# Fitting a nanobody to a DUF952 protein

How do you cover a surface that is partly oily and partly charged? On this DUF952 domain-containing protein from Bellilinea, helices present tryptophan, leucine and isoleucine, while a glutamate and a strand bearing arginines lie nearby. A binder has to bury the nonpolar groups without stranding the polar ones away from water.

The target sequence: MIYHIAEQKEWLKGIELGSYRSDSLRVEGFIHCSTREQVMEVAERLFSDRTDVVVLEIDQESLPVEVRYEIAPNGNAYPHVYGEIPLEAIRRVLVLDWKNRRLEDLSA

The starting nanobody: QVQLVESGGGLVQVGGSLRLSCVVSGSVLLIVSEGWYRQAPGKRREMVADINSKGSTYYAGSVKGRFTISRDNAKKTSYLQMNNVKPEDTGVYYCRLLAALTYWGQGTQVTVSS

Predicted starting complex, target first:
């Protein structure tokens, strides 16, 4: 499983269109993802206290596009998805619990 | 608010059959799929069956040919028909609705006895 921190508006648009894409796909050529072990650090560093994001849990084995693990300046390798993510690859839509610093999957 | 309620769990003999139901109450927009997951003690919750908004069905390899997912849109209900059950089918079965968020039911216990 790989994880993508998505703006809620982009996720809703992806549901309507039948495939998810982030702005980074247009600008950089890929969608930024994280491993399970990386995702909370990325959320805290880049998305701190935002309430307008969700986390997409993606089955990378069902993706019809290339996933590359590419090294960032911090020396860590992050999964990059080189194309749109079909809805069939998405297993869960999670929320960030900032107080407990974890992902939650039981939404009200 | 959105609630998912499972029913139909219980004790079933090896080789027997059981039908689980999941009723969705409340308003949900932009539904992607509905599915059934299960969790045995000490294991991760795993996908059992899924049906997308186009009606395409997907099954875990361990249940193909034995389990069938279906949906009644008028009743807002999904069903999991479990046939020829095996001991490894024992666990808590959760229905899941994938939409703007993931919604889970509270789970229903299925116990397969010899």
């Amino acid at each position: 499983m790989i994880y993508h921190i998505a703006e809620q508006k982009e996720w809703l648009k992806g549901i309507e269109l039948g495939s998810y894409r982030s702005d980074s796909l247009r600008v950089e050529g890929f969608i930024h993802c994280s491993t399970r072990e990386q995702v909370m650090e990325v959320a805290e560093r880049l998305f701190s206290d935002r309430t307008d994001v969700v986390v997409l849990e993606i089955d990378q084995e069902s993706l019809p596009v290339e996933v590359r693990y590419e090294i960032a300046p911090n020396g860590n390798a992050y999964p990059h998805v080189y194309g749109e993510i079909p809805l069939e690859a998405i297993r869960r839509v999670l929320v960030l619990d900032w107080k407990n610093r974890r992902l939650e999957d039981l939404s009200a | 608010q959105v609630q998912l309620v499972e029913s139909g769990g219980g004790l079933v003999q090896v080789g027997g059959s059981l039908r689980l139901s999941c009723v969705v109450s409340g308003s949900v927009l932009l539904i992607v799929s509905e599915g059934w997951y299960r969790q045995a003690p000490g294991k991760r919750r795993e996908m059992v069956a899924d049906i997308n908004s186009k009606g395409s069905t997907y099954y875990a390899g361990s249940v193909k040919g034995r389990f069938t997912i279906s949906r009644d849109n008028a009743k807002k209900t999904s069903y999991l028909q479990m046939n020829n059950v095996k001991p490894e089918d024992t666990g808590v079965y959760y229905c899941r609705l994938l939409a703007a968020l993931t919604y889970w039911g509270q789970g229903t216990q299925v116990t397969v006895s010899s």

Residues are numbered sequentially along each chain, not by an antibody scheme. All structures and effects here come from a prediction model, so real binding may differ. Each mutant is built on, and compared with, the incumbent, the best design so far.

## CDR1 and the helical face

The first mutant combines V32Q in CDR1 with L101E in CDR3, and is predicted to be very harmful. The binder's V32 originally rests against the target's W11, I15 and L87, while its L101 grazes the target's V54, V93 and V95. The model cannot place the mutant reliably, plausibly because both mutations bring polar groups to nonpolar surroundings.

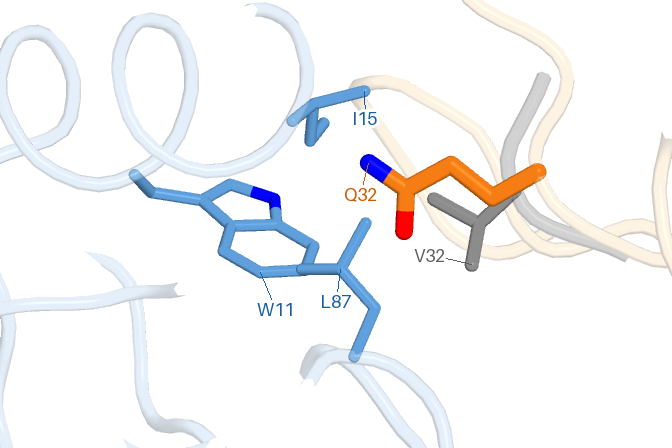
V32Q overlaid on the earlier pose near the target's W11, I15 and L87, with the old side chain gray, the new one orange and target residues blue. Throughout, dashed lines are the polar contacts of just the one model drawn; the text follows the consensus of the predictions, so the two can differ.

With V32I and, in CDR3, Y103L, the modelled interface deteriorates. Isoleucine keeps valine's three partners, but leucine trades tyrosine's packing on the target's S107 for glancing contact with L106 and A108. The binder's A99 also loses a backbone hydrogen bond to the target's W11. Even these gentle swaps may disturb how CDR3 sits.

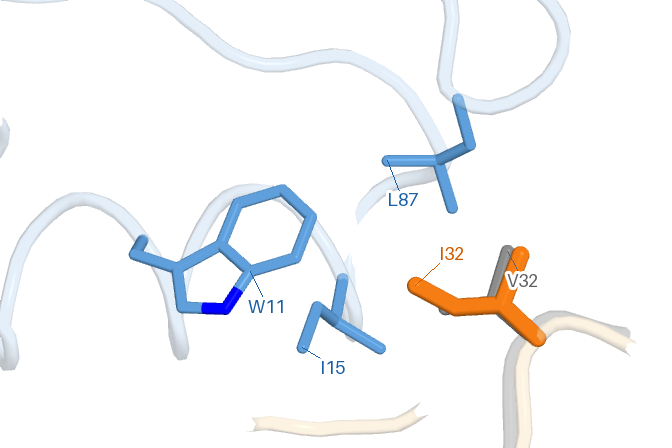
V32I beside the target's W11, I15 and L87.

L30N in CDR1, paired with N52F in CDR2, is predicted to bind more tightly. Position 30 shifts from the target's I15 and E16 to L12 and I15. At 52, an asparagine that hardly reaches the target's E88 becomes a ring lying against both L87 and E88. That added nonpolar contact is an appealing explanation, though neither mutation is tested alone. Both carry forward in the new incumbent.

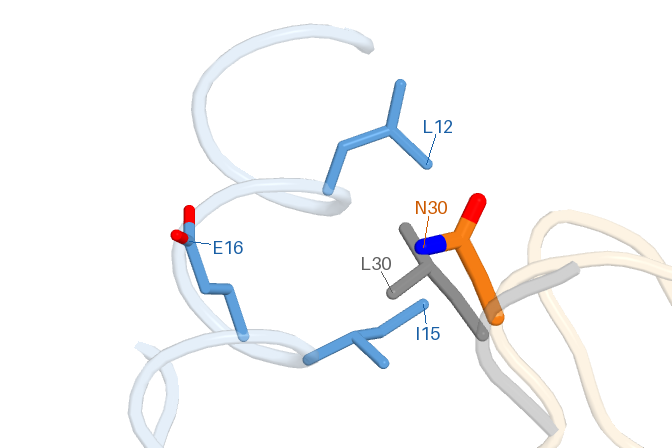
L30N with the target's L12, I15 and E16.

The calculation strongly disfavors N30G with F52N. Glycine gives up the target's L12 and only skims I15, asparagine lets go of L87, and the binder's Y58 stops packing on the target's E88. Shrinking both side chains seems to loosen two parts of the interface at once.

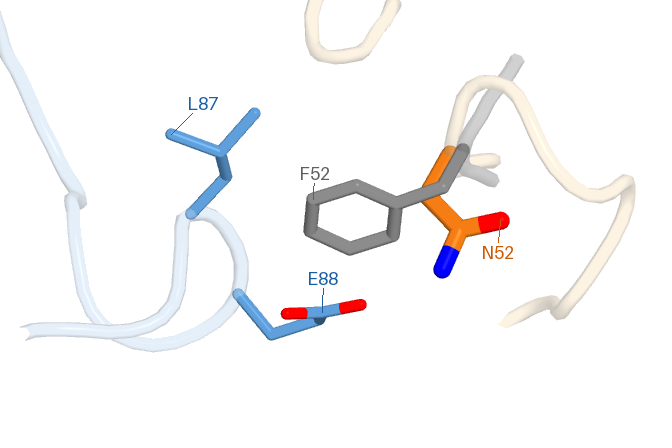
F52N next to the target's L87 and E88.

Two CDR3 mutations, L98I and Y103F, are expected to reduce affinity. Leucine lies against the target's I90 and R92, whereas isoleucine, which branches closer to the backbone, meets R91 instead. Position 103 packs on the target's A108 with or without its hydroxyl. The binder's T102 gains a backbone-to-backbone hydrogen bond with the target's V93, apparently too little to compensate.

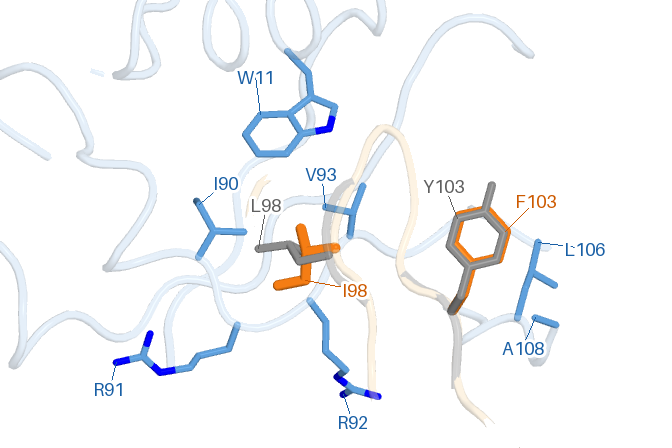
L98I and Y103F among the target's W11, I90, R91, R92, V93, L106 and A108.

Changing CDR1 with N30K and V32L is predicted to weaken binding greatly. In the incumbent, these positions cover the target's L12, I15 and L87 between them, but the mutant has no dependable binding mode. A charge near this oily patch could be responsible, as could leucine's longer reach.

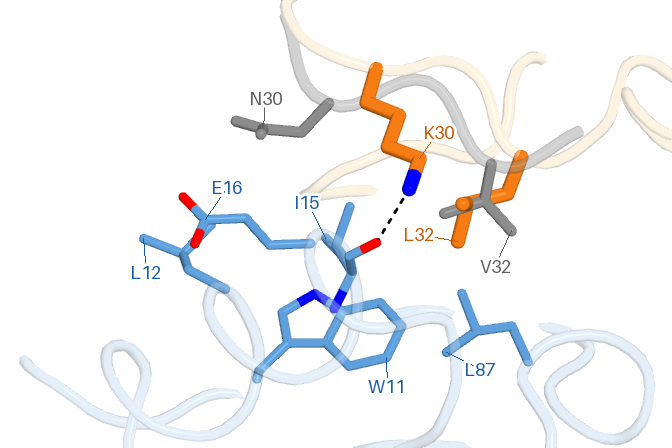
V32L and N30K with the target's W11, L12, I15, E16 and L87.

## CDR2, CDR3 and their neighbors

The modelled interface improves with S56H in CDR2 and A100Y in CDR3. Serine scarcely meets the target's E88, while the longer histidine hydrogen-bonds to it. Tyrosine keeps alanine's backbone hydrogen bond to the target's W11, packs against Q8, W11, L12 and V54, and adds a hydrogen bond to Q8. A ring with a polar tip is a natural match for that mixed surface.

Elsewhere, the binder's framework Y37 settles against the target's R91, while L98 leaves the target's R92 and A99 loses its bond to W11. The two mutations share the credit, and both join the incumbent.

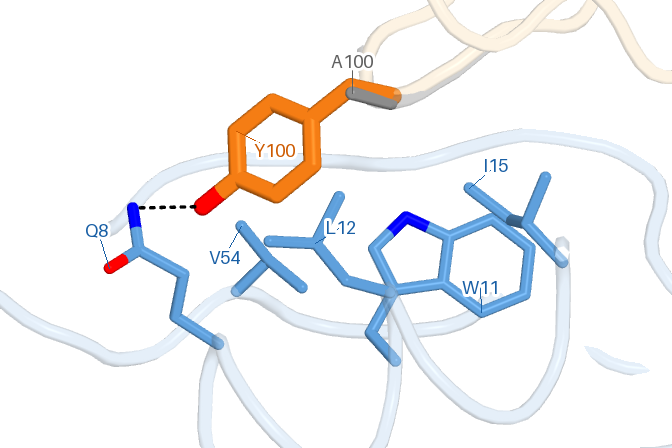
A100Y amid the target's Q8, W11, L12, I15 and V54.

V32R with Y103W is expected to cut affinity sharply. Valine's place against the target's I15 and L87 goes to a long, charged side chain, and a tyrosine that now only brushes the target's S107 grows bulkier. No convincing pose emerges, perhaps because arginine is costly to bury there.

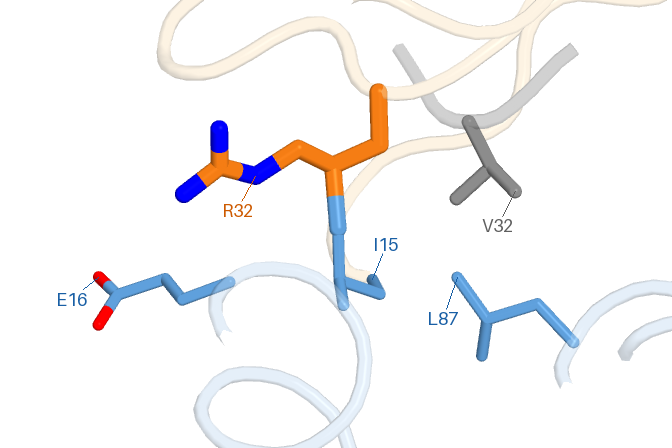
V32R near the target's I15, E16 and L87.

F52S plus Y100F is predicted to be harmful. Serine holds no consistent contact where the ring covered the target's L87 and E88. Phenylalanine at 100 retains the target's Q8, W11 and L12 but loses V54 and, lacking a hydroxyl, the hydrogen bond to Q8. The binder's H56 and Y37 also release their partners, although its L98 regains the target's R92. Either mutation could account for the decline.

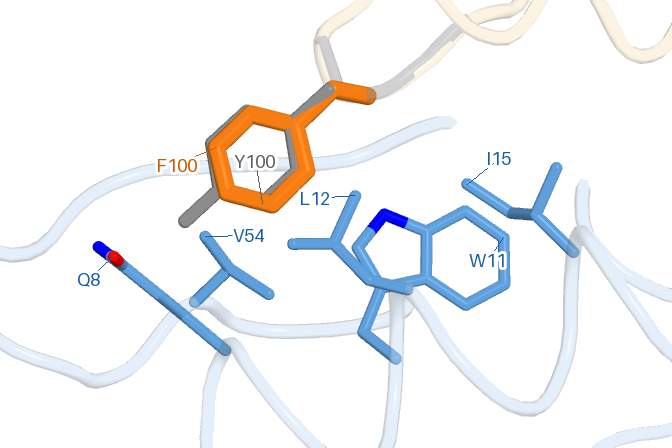
Y100F with the target's Q8, W11, L12, I15 and V54.

For V32D and F52I, the modelled interface deteriorates severely, leaving no trustworthy pose. Both original residues touch the target's L87, flanked by I15 and E88. Aspartate would be poorly solvated against nonpolar groups, and isoleucine may not reproduce the ring's flat surface.

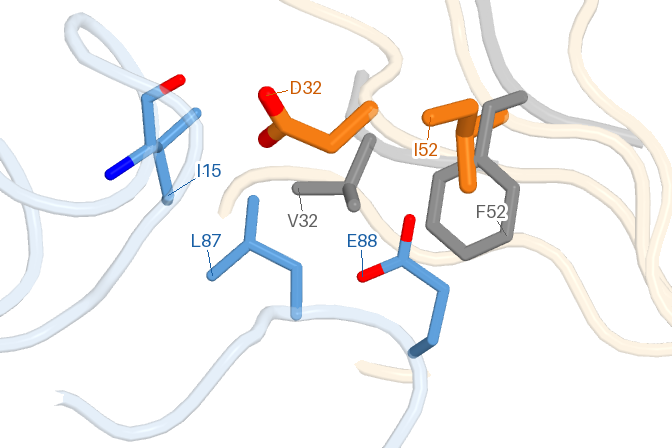
V32D and F52I overlaid on the earlier pose, by the target's I15, L87 and E88.

## Along the target's strands

Pairing F52N with T102Q in CDR3 is predicted to give much weaker binding. The model finds no firm placement. Besides removing the ring from the target's L87 and E88, this mutant replaces a threonine that hydrogen-bonds to the backbone of the target's V93. Glutamine can form such bonds too, but may be too long for this one.

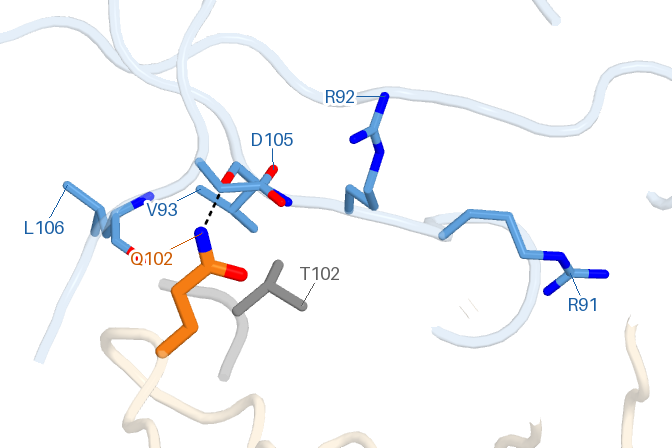
T102Q beside the target's R91, R92, V93, D105 and L106.

F52L with L101R is heavily disfavored by the calculation, and its docking is uncertain. Leucine keeps position 52 nonpolar but offers the target's L87 and E88 a different shape. The binder's L101 only grazes the target's V54, V93 and V95, yet a charge among three valines may be unwelcome, as the earlier glutamate may have been.

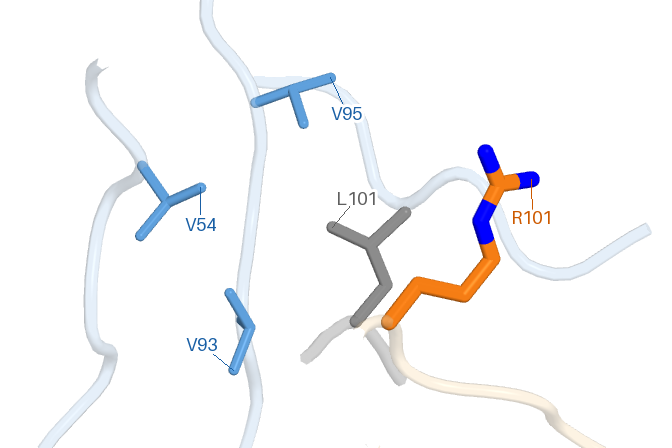
L101R overlaid on the earlier pose, near the target's V54, V93 and V95.

In CDR3, R96K and T102I are predicted to do major harm. Arginine hydrogen-bonds to the target's backbone at I90 and R91, but lysine merely skirts E88. Isoleucine loses threonine's bond to the target's V93, instead packing on I90, R92 and V93 and bonding through its backbone to S107.

The whole nanobody shifts. Its R44, R45 and L98 find new partners, while its N30 leaves the target's I15, and its V32 and F52 leave L87. The lost hydrogen bonds may have been holding it in register.

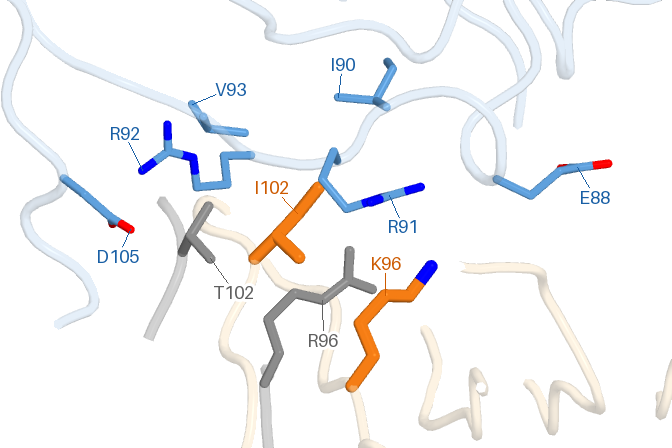
T102I and R96K with the target's E88, I90, R91, R92, V93 and D105.

A large drop in affinity is also expected for T102I with Y103G, which yields no reliable pose. Threonine's hydroxyl is again unavailable to the target's V93 backbone. Tyrosine has little contact with the target's S107 to lose, but glycine could make the loop floppier.

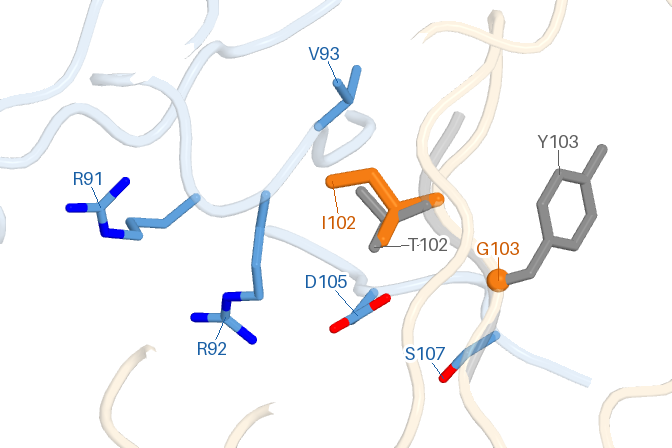
T102I and Y103G overlaid on the earlier pose, by the target's R91, R92, V93, D105 and S107.

The calculation strongly disfavors N30W with R96D and cannot settle on a complex. Tryptophan may crowd the target's I15, where asparagine packs. Aspartate, short and negative, cannot replace arginine as a hydrogen-bond donor to the target's I90 and R91 backbone.

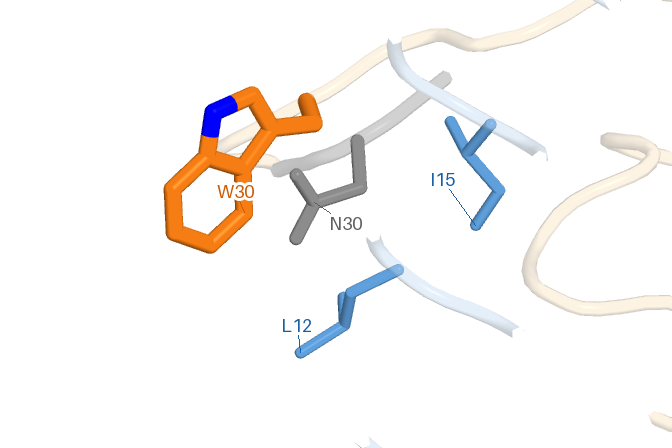
N30W overlaid on the earlier pose, near the target's L12 and I15.

## Around the target's I15, L87 and E88

V32S with Y58K in CDR2 is predicted to bind more weakly. Serine keeps the target's I15 but loses L87. Tyrosine lightly touches the target's S62, E88 and R91, while lysine packs on E88 and brings its positive charge close to R91. Lost packing and repulsion may outweigh two new hydrogen bonds, from the binder's K54 to the target's L17 backbone and from its A99 backbone to the target's W11.

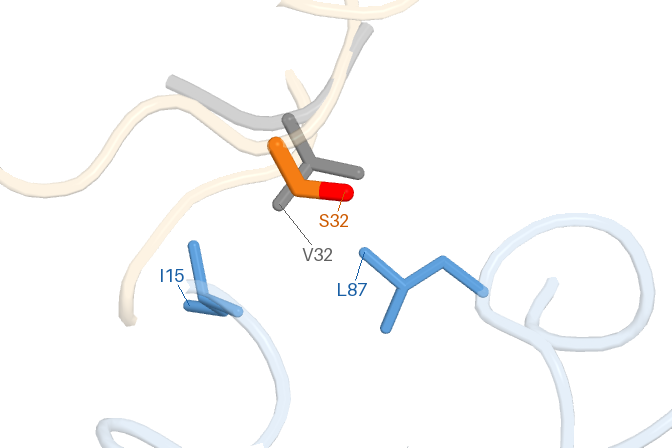
V32S beside the target's I15 and L87.

N30G and F52N, now made with the binder's H56 and Y100 present, cause the modelled interface to deteriorate badly again. Glycine hardly reaches the target's I15, and asparagine finds no stable partner in place of L87 and E88. The binder's Y37, H56 and Y100 also lose contact with the target's R91, E88 and V54, respectively, which suggests that these interactions support one another.

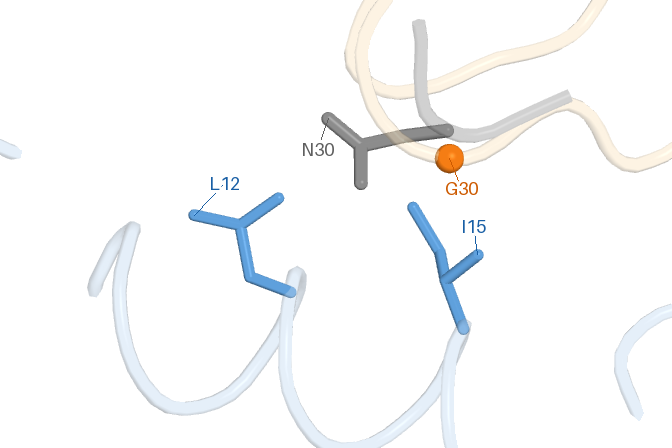
N30G near the target's L12 and I15.

## What this target wants

The best design carries L30N, N52F, S56H and A100Y. The calculation favors it over the start by a wide margin, though its predicted interface is only moderately confident.

Its sequence: QVQLVESGGGLVQVGGSLRLSCVVSGSVLNIVSEGWYRQAPGKRREMVADIFSKGHTYYAGSVKGRFTISRDNAKKTSYLQMNNVKPEDTGVYYCRLLAYLTYWGQGTQVTVSS

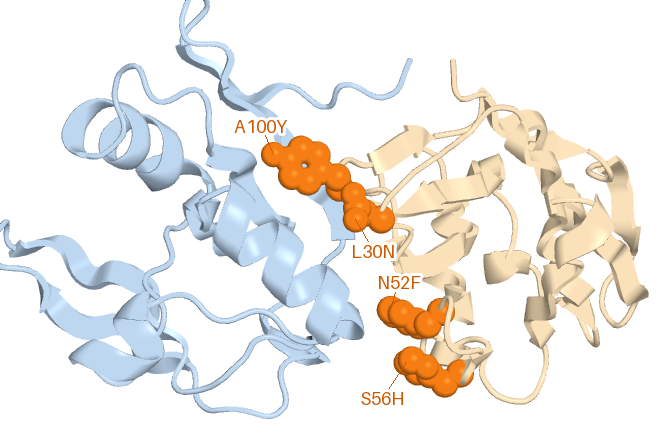
The whole final complex, with the target pale blue, the binder pale orange and side chains that differ from the start as orange spheres.

Because the mutations come in pairs, preferences at single positions are inferences. On the helical face, the predictions favor a compact valine at binder position 32 against the target's I15 and L87, with a modest side chain such as asparagine at 30. They favor aromatic rings at two binder positions: phenylalanine at 52 over the target's L87 and E88, and tyrosine at 100 across Q8, W11, L12 and V54.

The preferred polar contacts run from the binder's H56 to the target's E88, and from its R96 and T102 to the target's backbone at I90, R91 and V93. The framework helps too, with the binder's Y37 and M47 against the target's R91, and its W104 packing on the target's R92 and hydrogen-bonding to D105.

The predictions argue against polar, charged or larger residues at binder position 32, charges at 101, and a positive charge near the target's R91. They also disfavor giving up the ring at 52 or the side-chain hydrogen bonds at 96 and 102.